# Mutating a minibinder against PemK

The target was the growth inhibitor PemK from Actinomycetes.

Target sequence: MRGDVYRLRAPKDARGHEQSGSRYAVVVQSDDLPLSTWIVAPTSTGRRAASFRPEIEIGSGTTRVLVEQLTVIDPQQRLGEFVGRLSTSELQDVDTALRAVLALD

Starting binder sequence: MSDEEIREFARELIRKYVPKIEDEEEKKIARNMYRNAGNSAKALLDALLLAVAEDVSELTEEEKEIIRKFARKYGGLLENQAIQIGLLPS

Predicted structure:
């Protein structure tokens, strides 16, 4: 579902392609589109704060959603366990960032 | 402050702080935001907030208060980022 957060697995080729501090993925595609590949935004604690990187709480920690790194993934290959869901206000912040990054505002 | 005054304020600080960004990818993002902002006061403040995001302690209290005022005025993503970097309370 849109707003669901999963653990993000490292890519198969870990050499030079591993994203530092990226532990989770936020699902951002419409719930009306039962796609076999998913559209997600990764999270990071290591990236600089920016207006297009809204903060979320996952577990007992704070992380940033890297909306500018929106990507298409195979959930069977790239997603691990379900870890939670964004609050309404967190999802609104992600939506605002998506509109800004995609020039839809 | 007039829109022209806030633009001049932002440009001076952007020029001071963007070169201090150590991460080359983040520096490039900040530089491109500055270039693309043109005369938009809101876009200039967005670039400024990115430029100072890792350490606001070098800003004077006067500079911080100006940034707080205009982050609150514009709201939205600018206000959220000011909260994230510790200039506004959460």
């Amino acid at each position: 579902m849109r707003g669901d957060v999963y653990r993000l697995r490292a890519p198969k080729d870990a050499r030079g392609h591993e994203q530092s501090g990226s532990r989770y993925a936020v699902v951002v595609q419409s719930d009306d589109l039962p796609l076999s590949t998913w559209i997600v935004a990764p999270t990071s604690t290591g990236r600089r704060a920016a207006s297009f990187r809204p903060e979320i709480e996952i577990g007992s920690g704070t992380t940033r959603v890297l909306v500018e790194q929106l990507t298409v993934i195979d959930p069977q290959q790239r997603l691990g366990e379900f870890v939670g869901r964004l609050s309404t206000s967190e999802l609104q912040d992600v939506d605002t960032a998506l509109r800004a990054v995609l020039a839809l505002d | 402050m007039s829109d022209e005054e806030i633009r001049e304020f932002a440009r001076e600080l952007i020029r001071k702080y963007v070169p201090k960004i150590e991460d080359e990818e983040e520096k490039k993002i900040a530089r491109n935001m500055y270039r693309n902002a043109g005369n938009s006061a809101k876009a200039l403040l967005d670039a400024l907030l990115l430029a100072v995001a890792e350490d606001v302690s070098e800003l004077t209290e006067e500079e911080k208060e100006i940034i707080r005022k205009f982050a609150r005025k514009y709201g939205g993503l600018l206000e959220n980022q000011a909260i994230q970097i510790g200039l506004l309370p959460s």

All structures and binding effects described here were predicted by computation, and none was measured in a laboratory.

## The binder's fifth helix

Applied to the starting design, Q81L was predicted to favor binding. In the binder's fifth helix, Q81 had rested against a loop of the target, touching A50 and S51 and forming hydrogen bonds to the backbone of A49 and S51. Leucine could not make those bonds, but it lay against A49 as well as A50 and S51. Elsewhere, binder A53 lost contact with target R48, and binder Q84 with target A49.

The small alanines offered a nonpolar surface, and covering it with leucine was probably worth more than the hydrogen bonds, which a glutamine can also make with water. This variant became the baseline, the best design so far, on which further mutations were made.

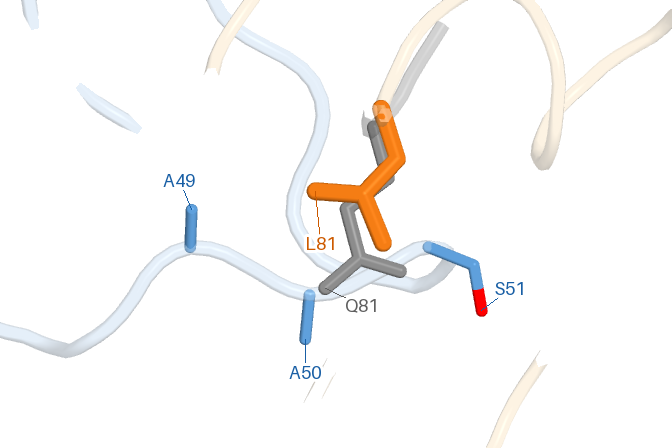
Q81L beside target A49, A50 and S51, with the old side chain in gray, the new one in orange and the target's residues in blue. Dashes in these pictures mark polar contacts in a single prediction; the description keeps to bonds found in a majority of the models.

The Q84K variant's predicted affinity for the target decreased sharply. One turn farther along the same helix, Q84 lay against E55 in a target strand. Lysine kept that contact but formed no salt bridge with the glutamate. Binder L77 lost its contacts with target S51 and A97, and binder A53 shifted from target A49 to R48. New salt bridges, from binder E25 to target R47 and binder E26 to target R48, did not compensate. A positive charge may have been poorly suited to a site so near target R53 and R64. The baseline kept Q84.

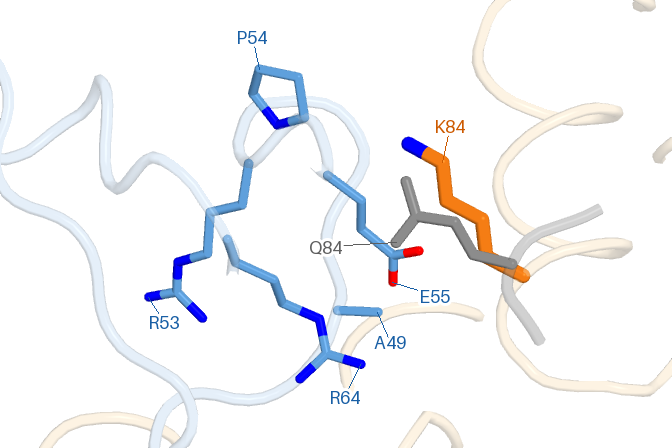
Q84K with target A49, R53, P54, E55 and R64.

## Contacts with target S51, R48 and D93

The computed verdict on D46P was a large loss in affinity. D46, in the binder's third helix, formed a hydrogen bond with target S51. With proline there, the complex could not be modelled with confidence, so no new contacts could be assigned. Proline has no polar side chain to offer a serine, and it also tends to disrupt the interior of a helix. This variant could not separate the two effects, and it was set aside.

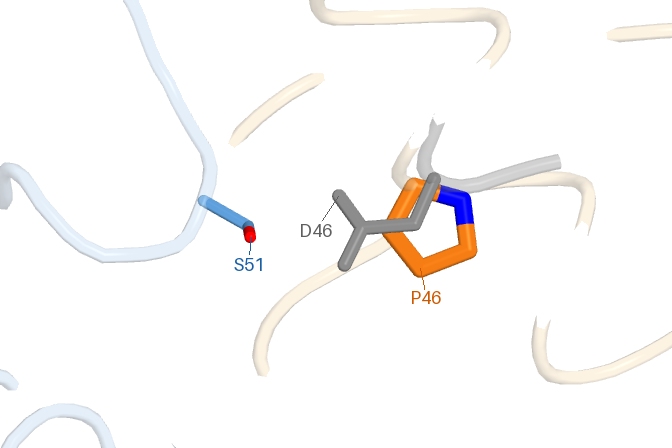
D46P beside target S51, with the variant overlaid on the earlier design's pose.

Introducing D46N into the binder greatly lowered its predicted affinity for the target. Again, no reliable binding arrangement emerged. Asparagine is nearly the same size as aspartate and can still form hydrogen bonds, but it is uncharged. The result suggested that the bond to target S51 depended on a carboxylate, a stronger acceptor than an amide, or that negative charge mattered beside this arginine-rich loop. D46 was retained.

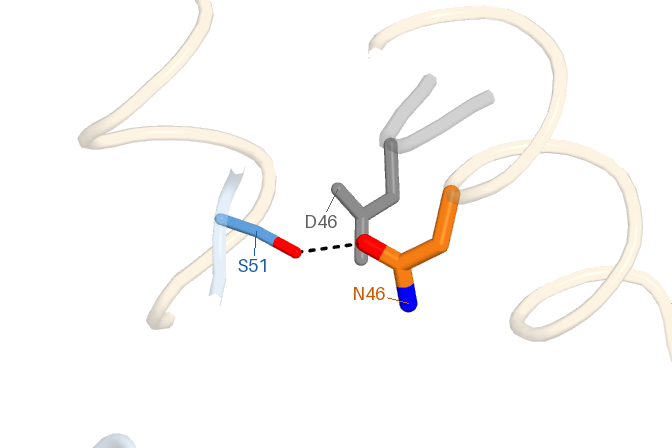
D46N beside target S51.

Checked in silico, I21Y looked like a major downgrade. I21 sat in a binder loop and leaned against target R48, whose side chain has a nonpolar stretch beneath its charged tip. The tyrosine variant yielded no dependable model of the complex. Aromatic rings often pair well with arginine, but this one may not have fitted the space occupied by isoleucine. The baseline was unchanged.

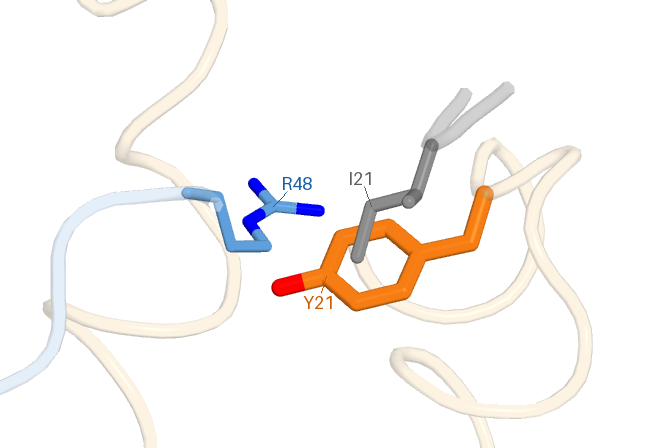
I21Y beside target R48.

After N80L, the binder was predicted to hold the target far more loosely than the baseline did. N80, in the fifth helix, had formed a hydrogen bond with D93 in a target helix. Leucine only grazed D93, and binder L77 lost its contact with target A97. Leucine had suited the alanines opposite position 81, but here it faced a carboxylate, which it could not satisfy and may have screened from water. The mutation was not kept.

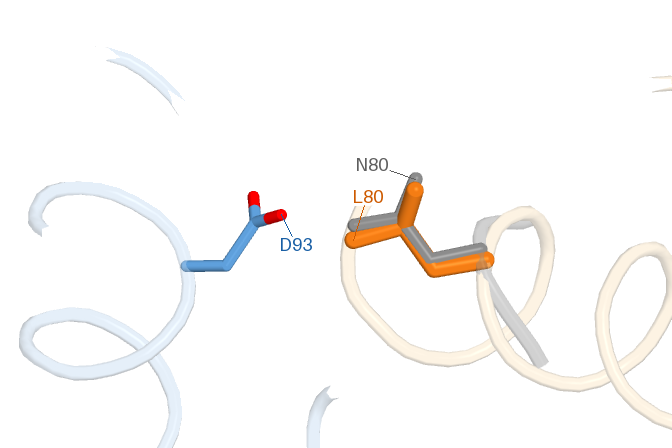
N80L beside target D93.

## Charge along the target's loop

Applied to the baseline, E54K was predicted to strongly disfavor binding. E54, in a binder loop, both lay along target R48 and formed a salt bridge with it. Lysine preserved the side-by-side contact but replaced the attraction with a pair of like charges, the likely source of the loss. A salt bridge that appeared between binder E25 and target R47 did not rescue the variant, and E54 stayed.

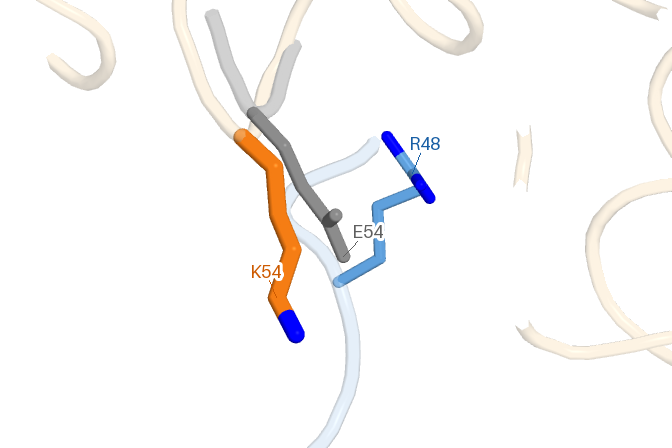
E54K beside target R48.

The L81E variant's computed affinity for the target fell steeply. Glutamate still touched target A50 and S51 and made a hydrogen bond to the S51 backbone, but it gave up leucine's contact with A49. Binder A51 also lost its backbone hydrogen bond to target R48, while binder E25 paired with target R47 and binder A53 touched R48. Although the loop was rich in arginine, this particular patch was uncharged, and a carboxylate probably paid heavily for shedding water there. L81 remained in the baseline.

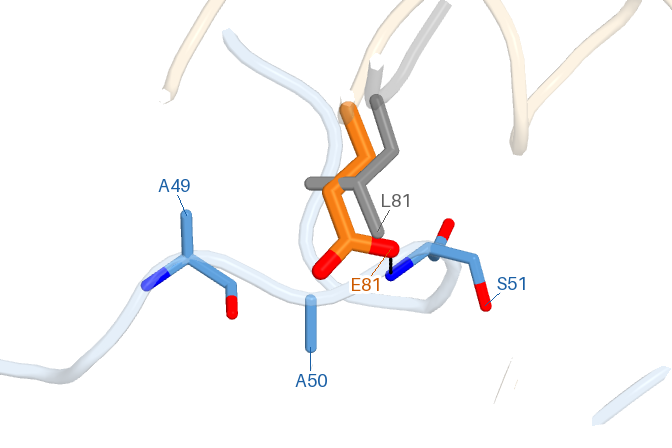
L81E with target A49, A50 and S51.

For E26R, the prediction pointed to a large loss in affinity. From the binder's second helix, E26 rested against target R48 and formed a salt bridge with target R53. The arginine variant could not be placed on the target with any certainty. Reversing the charge removed a partner for R53 and presumably added repulsion from the cluster of R47, R48 and R53. The variant was discarded.

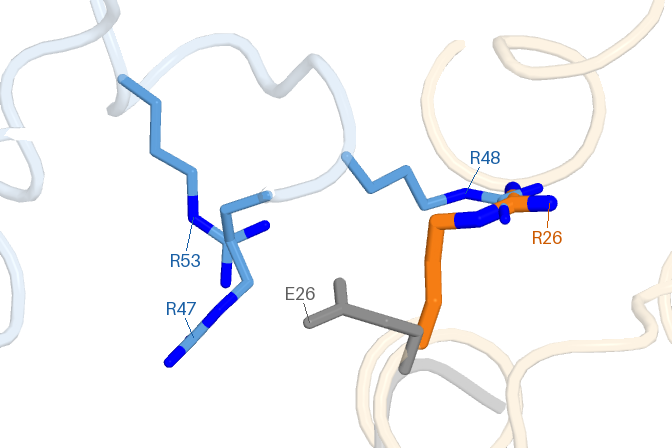
E26R with target R47, R48 and R53, the variant overlaid on the earlier design's pose.

## Between target S51 and the neighboring helix

Introducing L78I into the binder left its predicted affinity for the target about the same. L78, in the fifth helix, made only a glancing contact with target S51, and isoleucine made no consistent contact with the target at all. Exchanging one nonpolar residue for another of equal size apparently mattered little at a position that contributed so little to the interface. With no gain to carry forward, the baseline kept L78.

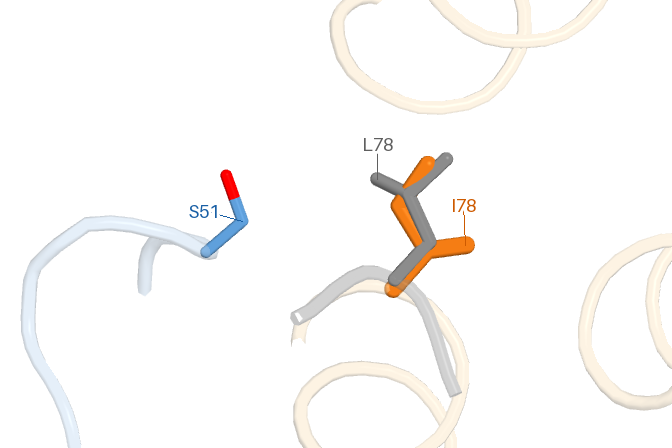
L78I near target S51.

Checked in silico, D46S looked like a severe downgrade. As with proline and asparagine, the variant gave no trustworthy model of the complex. Serine can form hydrogen bonds, but it is shorter than aspartate and neutral, so it may have been unable to replace the bond to target S51. All the replacements at position 46 had removed the carboxylate, which made that group the simplest explanation for their shared result. D46 was again retained.

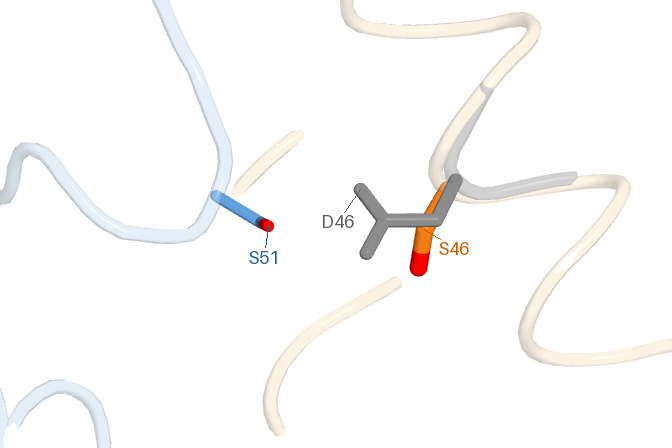
D46S beside target S51, with the variant overlaid on the earlier design's pose.

After L77F, the binder was expected to grip the target much more loosely than the baseline did. L77, in the fifth helix, had spanned two parts of the target, touching S51 in the loop and T96 and A97 in the helix. Phenylalanine kept only the S51 contact. Binder I21, L50 and A53 also lost their contacts with target R48, A50 and A49, respectively, although binder E26 gained a salt bridge with R48. The ring was probably too bulky for the site and disturbed the seating of the binder along the loop. It was not adopted.

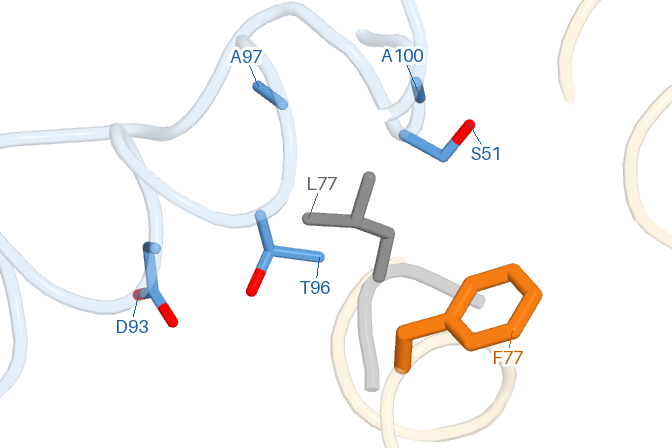
L77F with target S51, D93, T96, A97 and A100.

Applied to the baseline, L77Y was predicted to disfavor binding by a wide margin. Tyrosine likewise touched target S51 but neither T96 nor A97. Binder I21 again lost contact with target R48, and the hydrogen bond from binder N80 to target D93 disappeared. The added hydroxyl found no hydrogen-bonding partner on the target. The similar behavior of the two aromatic residues supported size and shape as the problem, and the baseline stayed as it was.

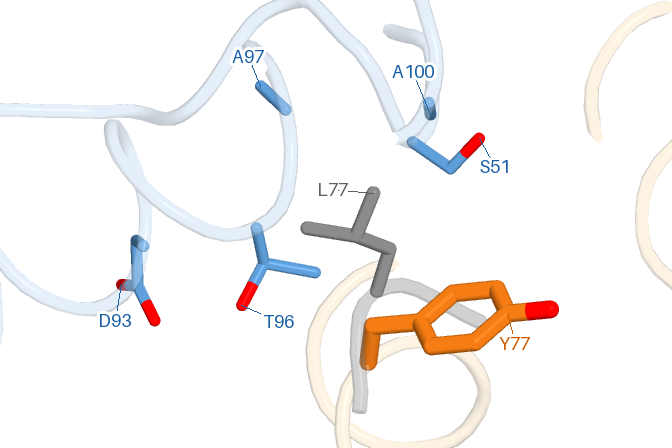
L77Y with target S51, D93, T96, A97 and A100.

## Side chains around target R48 and R53

The E54Y variant's modelled affinity for the target decreased greatly. Tyrosine lay against target R48, as glutamate had, but could not form the salt bridge. This helped to interpret E54K, because a neutral residue also fared badly without introducing any repulsion. Touching R48 was apparently not enough, and position 54 seemed to need the negative charge itself. E54 was kept.

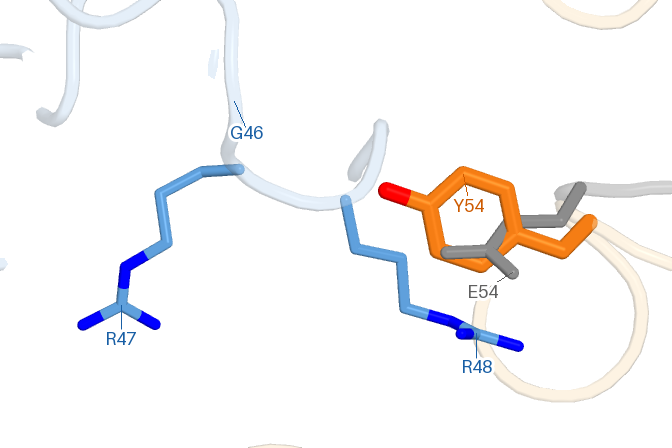
E54Y with target G46, R47 and R48.

The computed result for I21L was a large loss in affinity. Where isoleucine had rested firmly on target R48, leucine only brushed it. Binder A51 lost its backbone hydrogen bond to R48, and a new salt bridge from binder E25 to target R47 did not make up the difference. Leucine and isoleucine have the same atoms but branch at different points. That distinction had mattered little at the peripheral position 78, whereas here, together with I21Y, it suggested a need for a precise fit. The baseline retained I21.

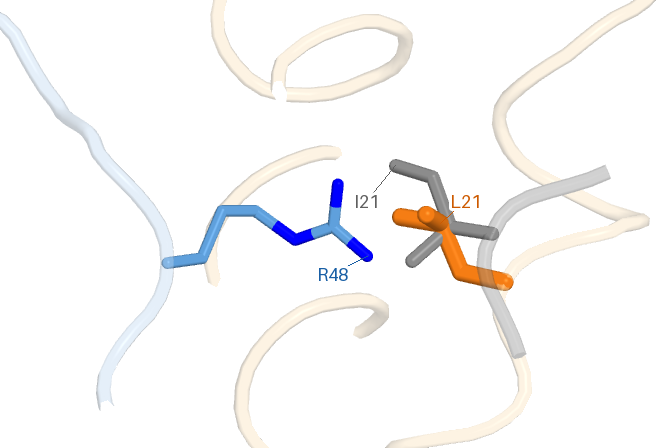
I21L beside target R48.

Introducing E26Q into the binder sharply lowered its expected affinity for the target. No confident model of the complex was obtained. Glutamine preserves the length and approximate shape of glutamate but cannot form a salt bridge with target R53. Since both neutralizing and reversing the charge had fared so poorly, the acidic group at position 26 was probably what mattered. E26 remained.

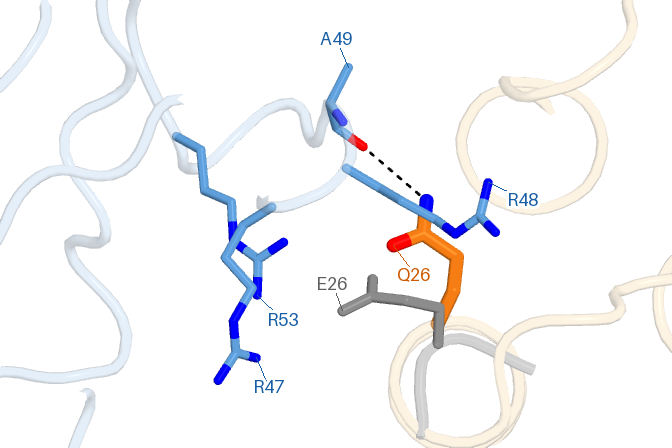
E26Q with target R47, R48, A49 and R53.

## Nonpolar contacts of the fifth helix

Checked in silico, L81M looked like a downgrade, though a milder one than L81E. Methionine touched target A50 and S51 but not A49, while binder A53 regained contact with target R48. Of the residues tried at position 81, only leucine lay against the whole stretch from A49 to S51. Nonpolar character alone therefore seemed insufficient, and the branched end of leucine probably covered the patch better than the flexible, unbranched methionine. L81 was kept.

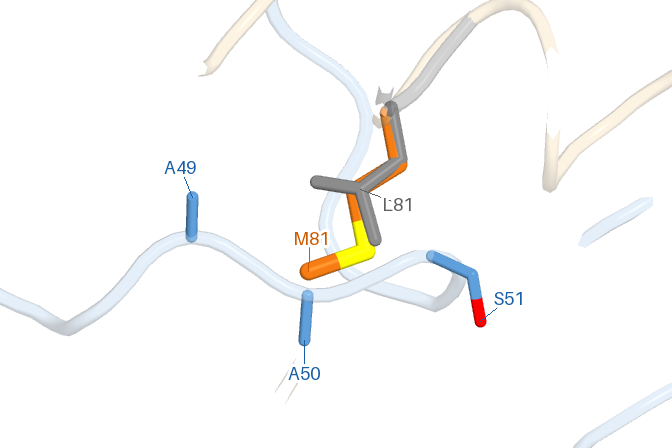
L81M with target A49, A50 and S51.

After L77P, the binder was predicted to hold the target more tightly than the baseline did. Proline kept the contacts with target S51 and T96 but lost the one with A97, and binder N80 no longer formed its hydrogen bond to target D93. These contacts did not explain the gain.

One possibility was that the compact ring fitted where the aromatic rings had not, while also stiffening the backbone. Position 77 followed two glycines, near the start of the fifth helix, where proline is usually tolerated much better than in the middle of one. The result also suggested that the bond to D93 was dispensable, so N80L may have suffered more from placing leucine beside a charge than from losing that bond. This variant became the new baseline.

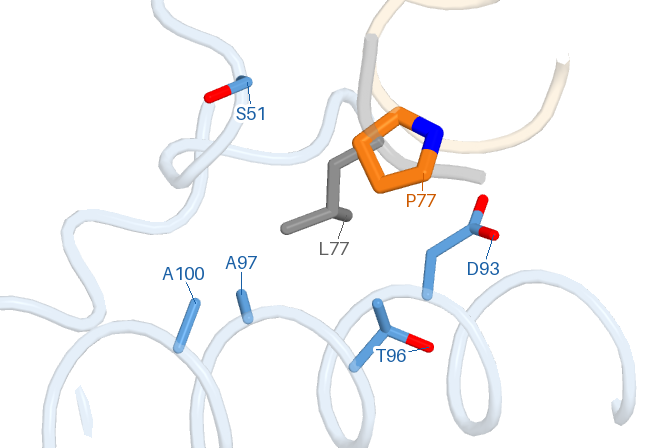
L77P with target S51, D93, T96, A97 and A100.

## What the predictions favored against PemK

The best design overall was Q81L+L77P. Its predicted binding was far better than that of the starting design, and its interface was modelled with confidence.

Final binder sequence: MSDEEIREFARELIRKYVPKIEDEEEKKIARNMYRNAGNSAKALLDALLLAVAEDVSELTEEEKEIIRKFARKYGGPLENLAIQIGLLPS

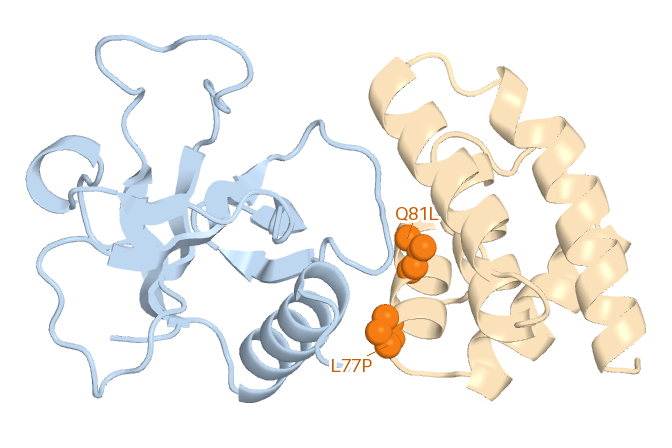
The final complex, with the target in pale blue, the binder in pale orange and the side chains that differ from the start shown as orange spheres.

The interface centered on the target loop from R48 to R53. The predictions favored acidic binder residues along it, with E54 paired to R48, E26 to R53, and D46 hydrogen-bonded to S51. Binder I21 supplied a closely fitted nonpolar contact with R48. Binder L50 and A51 made backbone hydrogen bonds to that arginine, while binder I29, L50 and A53 touched target F52, A50 and A49, respectively, although these four positions were never mutated.

On the fifth helix, the predictions favored leucine at position 81 to cover target A49 to S51, and a compact proline at 77 against S51 and T96. Neutral polar residues were preferred to the alternatives tried at positions 80 and 84, and position 78 tolerated a conservative exchange.

The changes to avoid, according to the predictions, were removing or reversing the charges at 26, 46 and 54, adding charge at 81 or positive charge at 84, placing leucine opposite target D93, and putting aromatic rings at 21 or 77. Even similar nonpolar residues were not interchangeable at 21 and 81, where the modelled interface appeared to depend on shape as well as chemistry.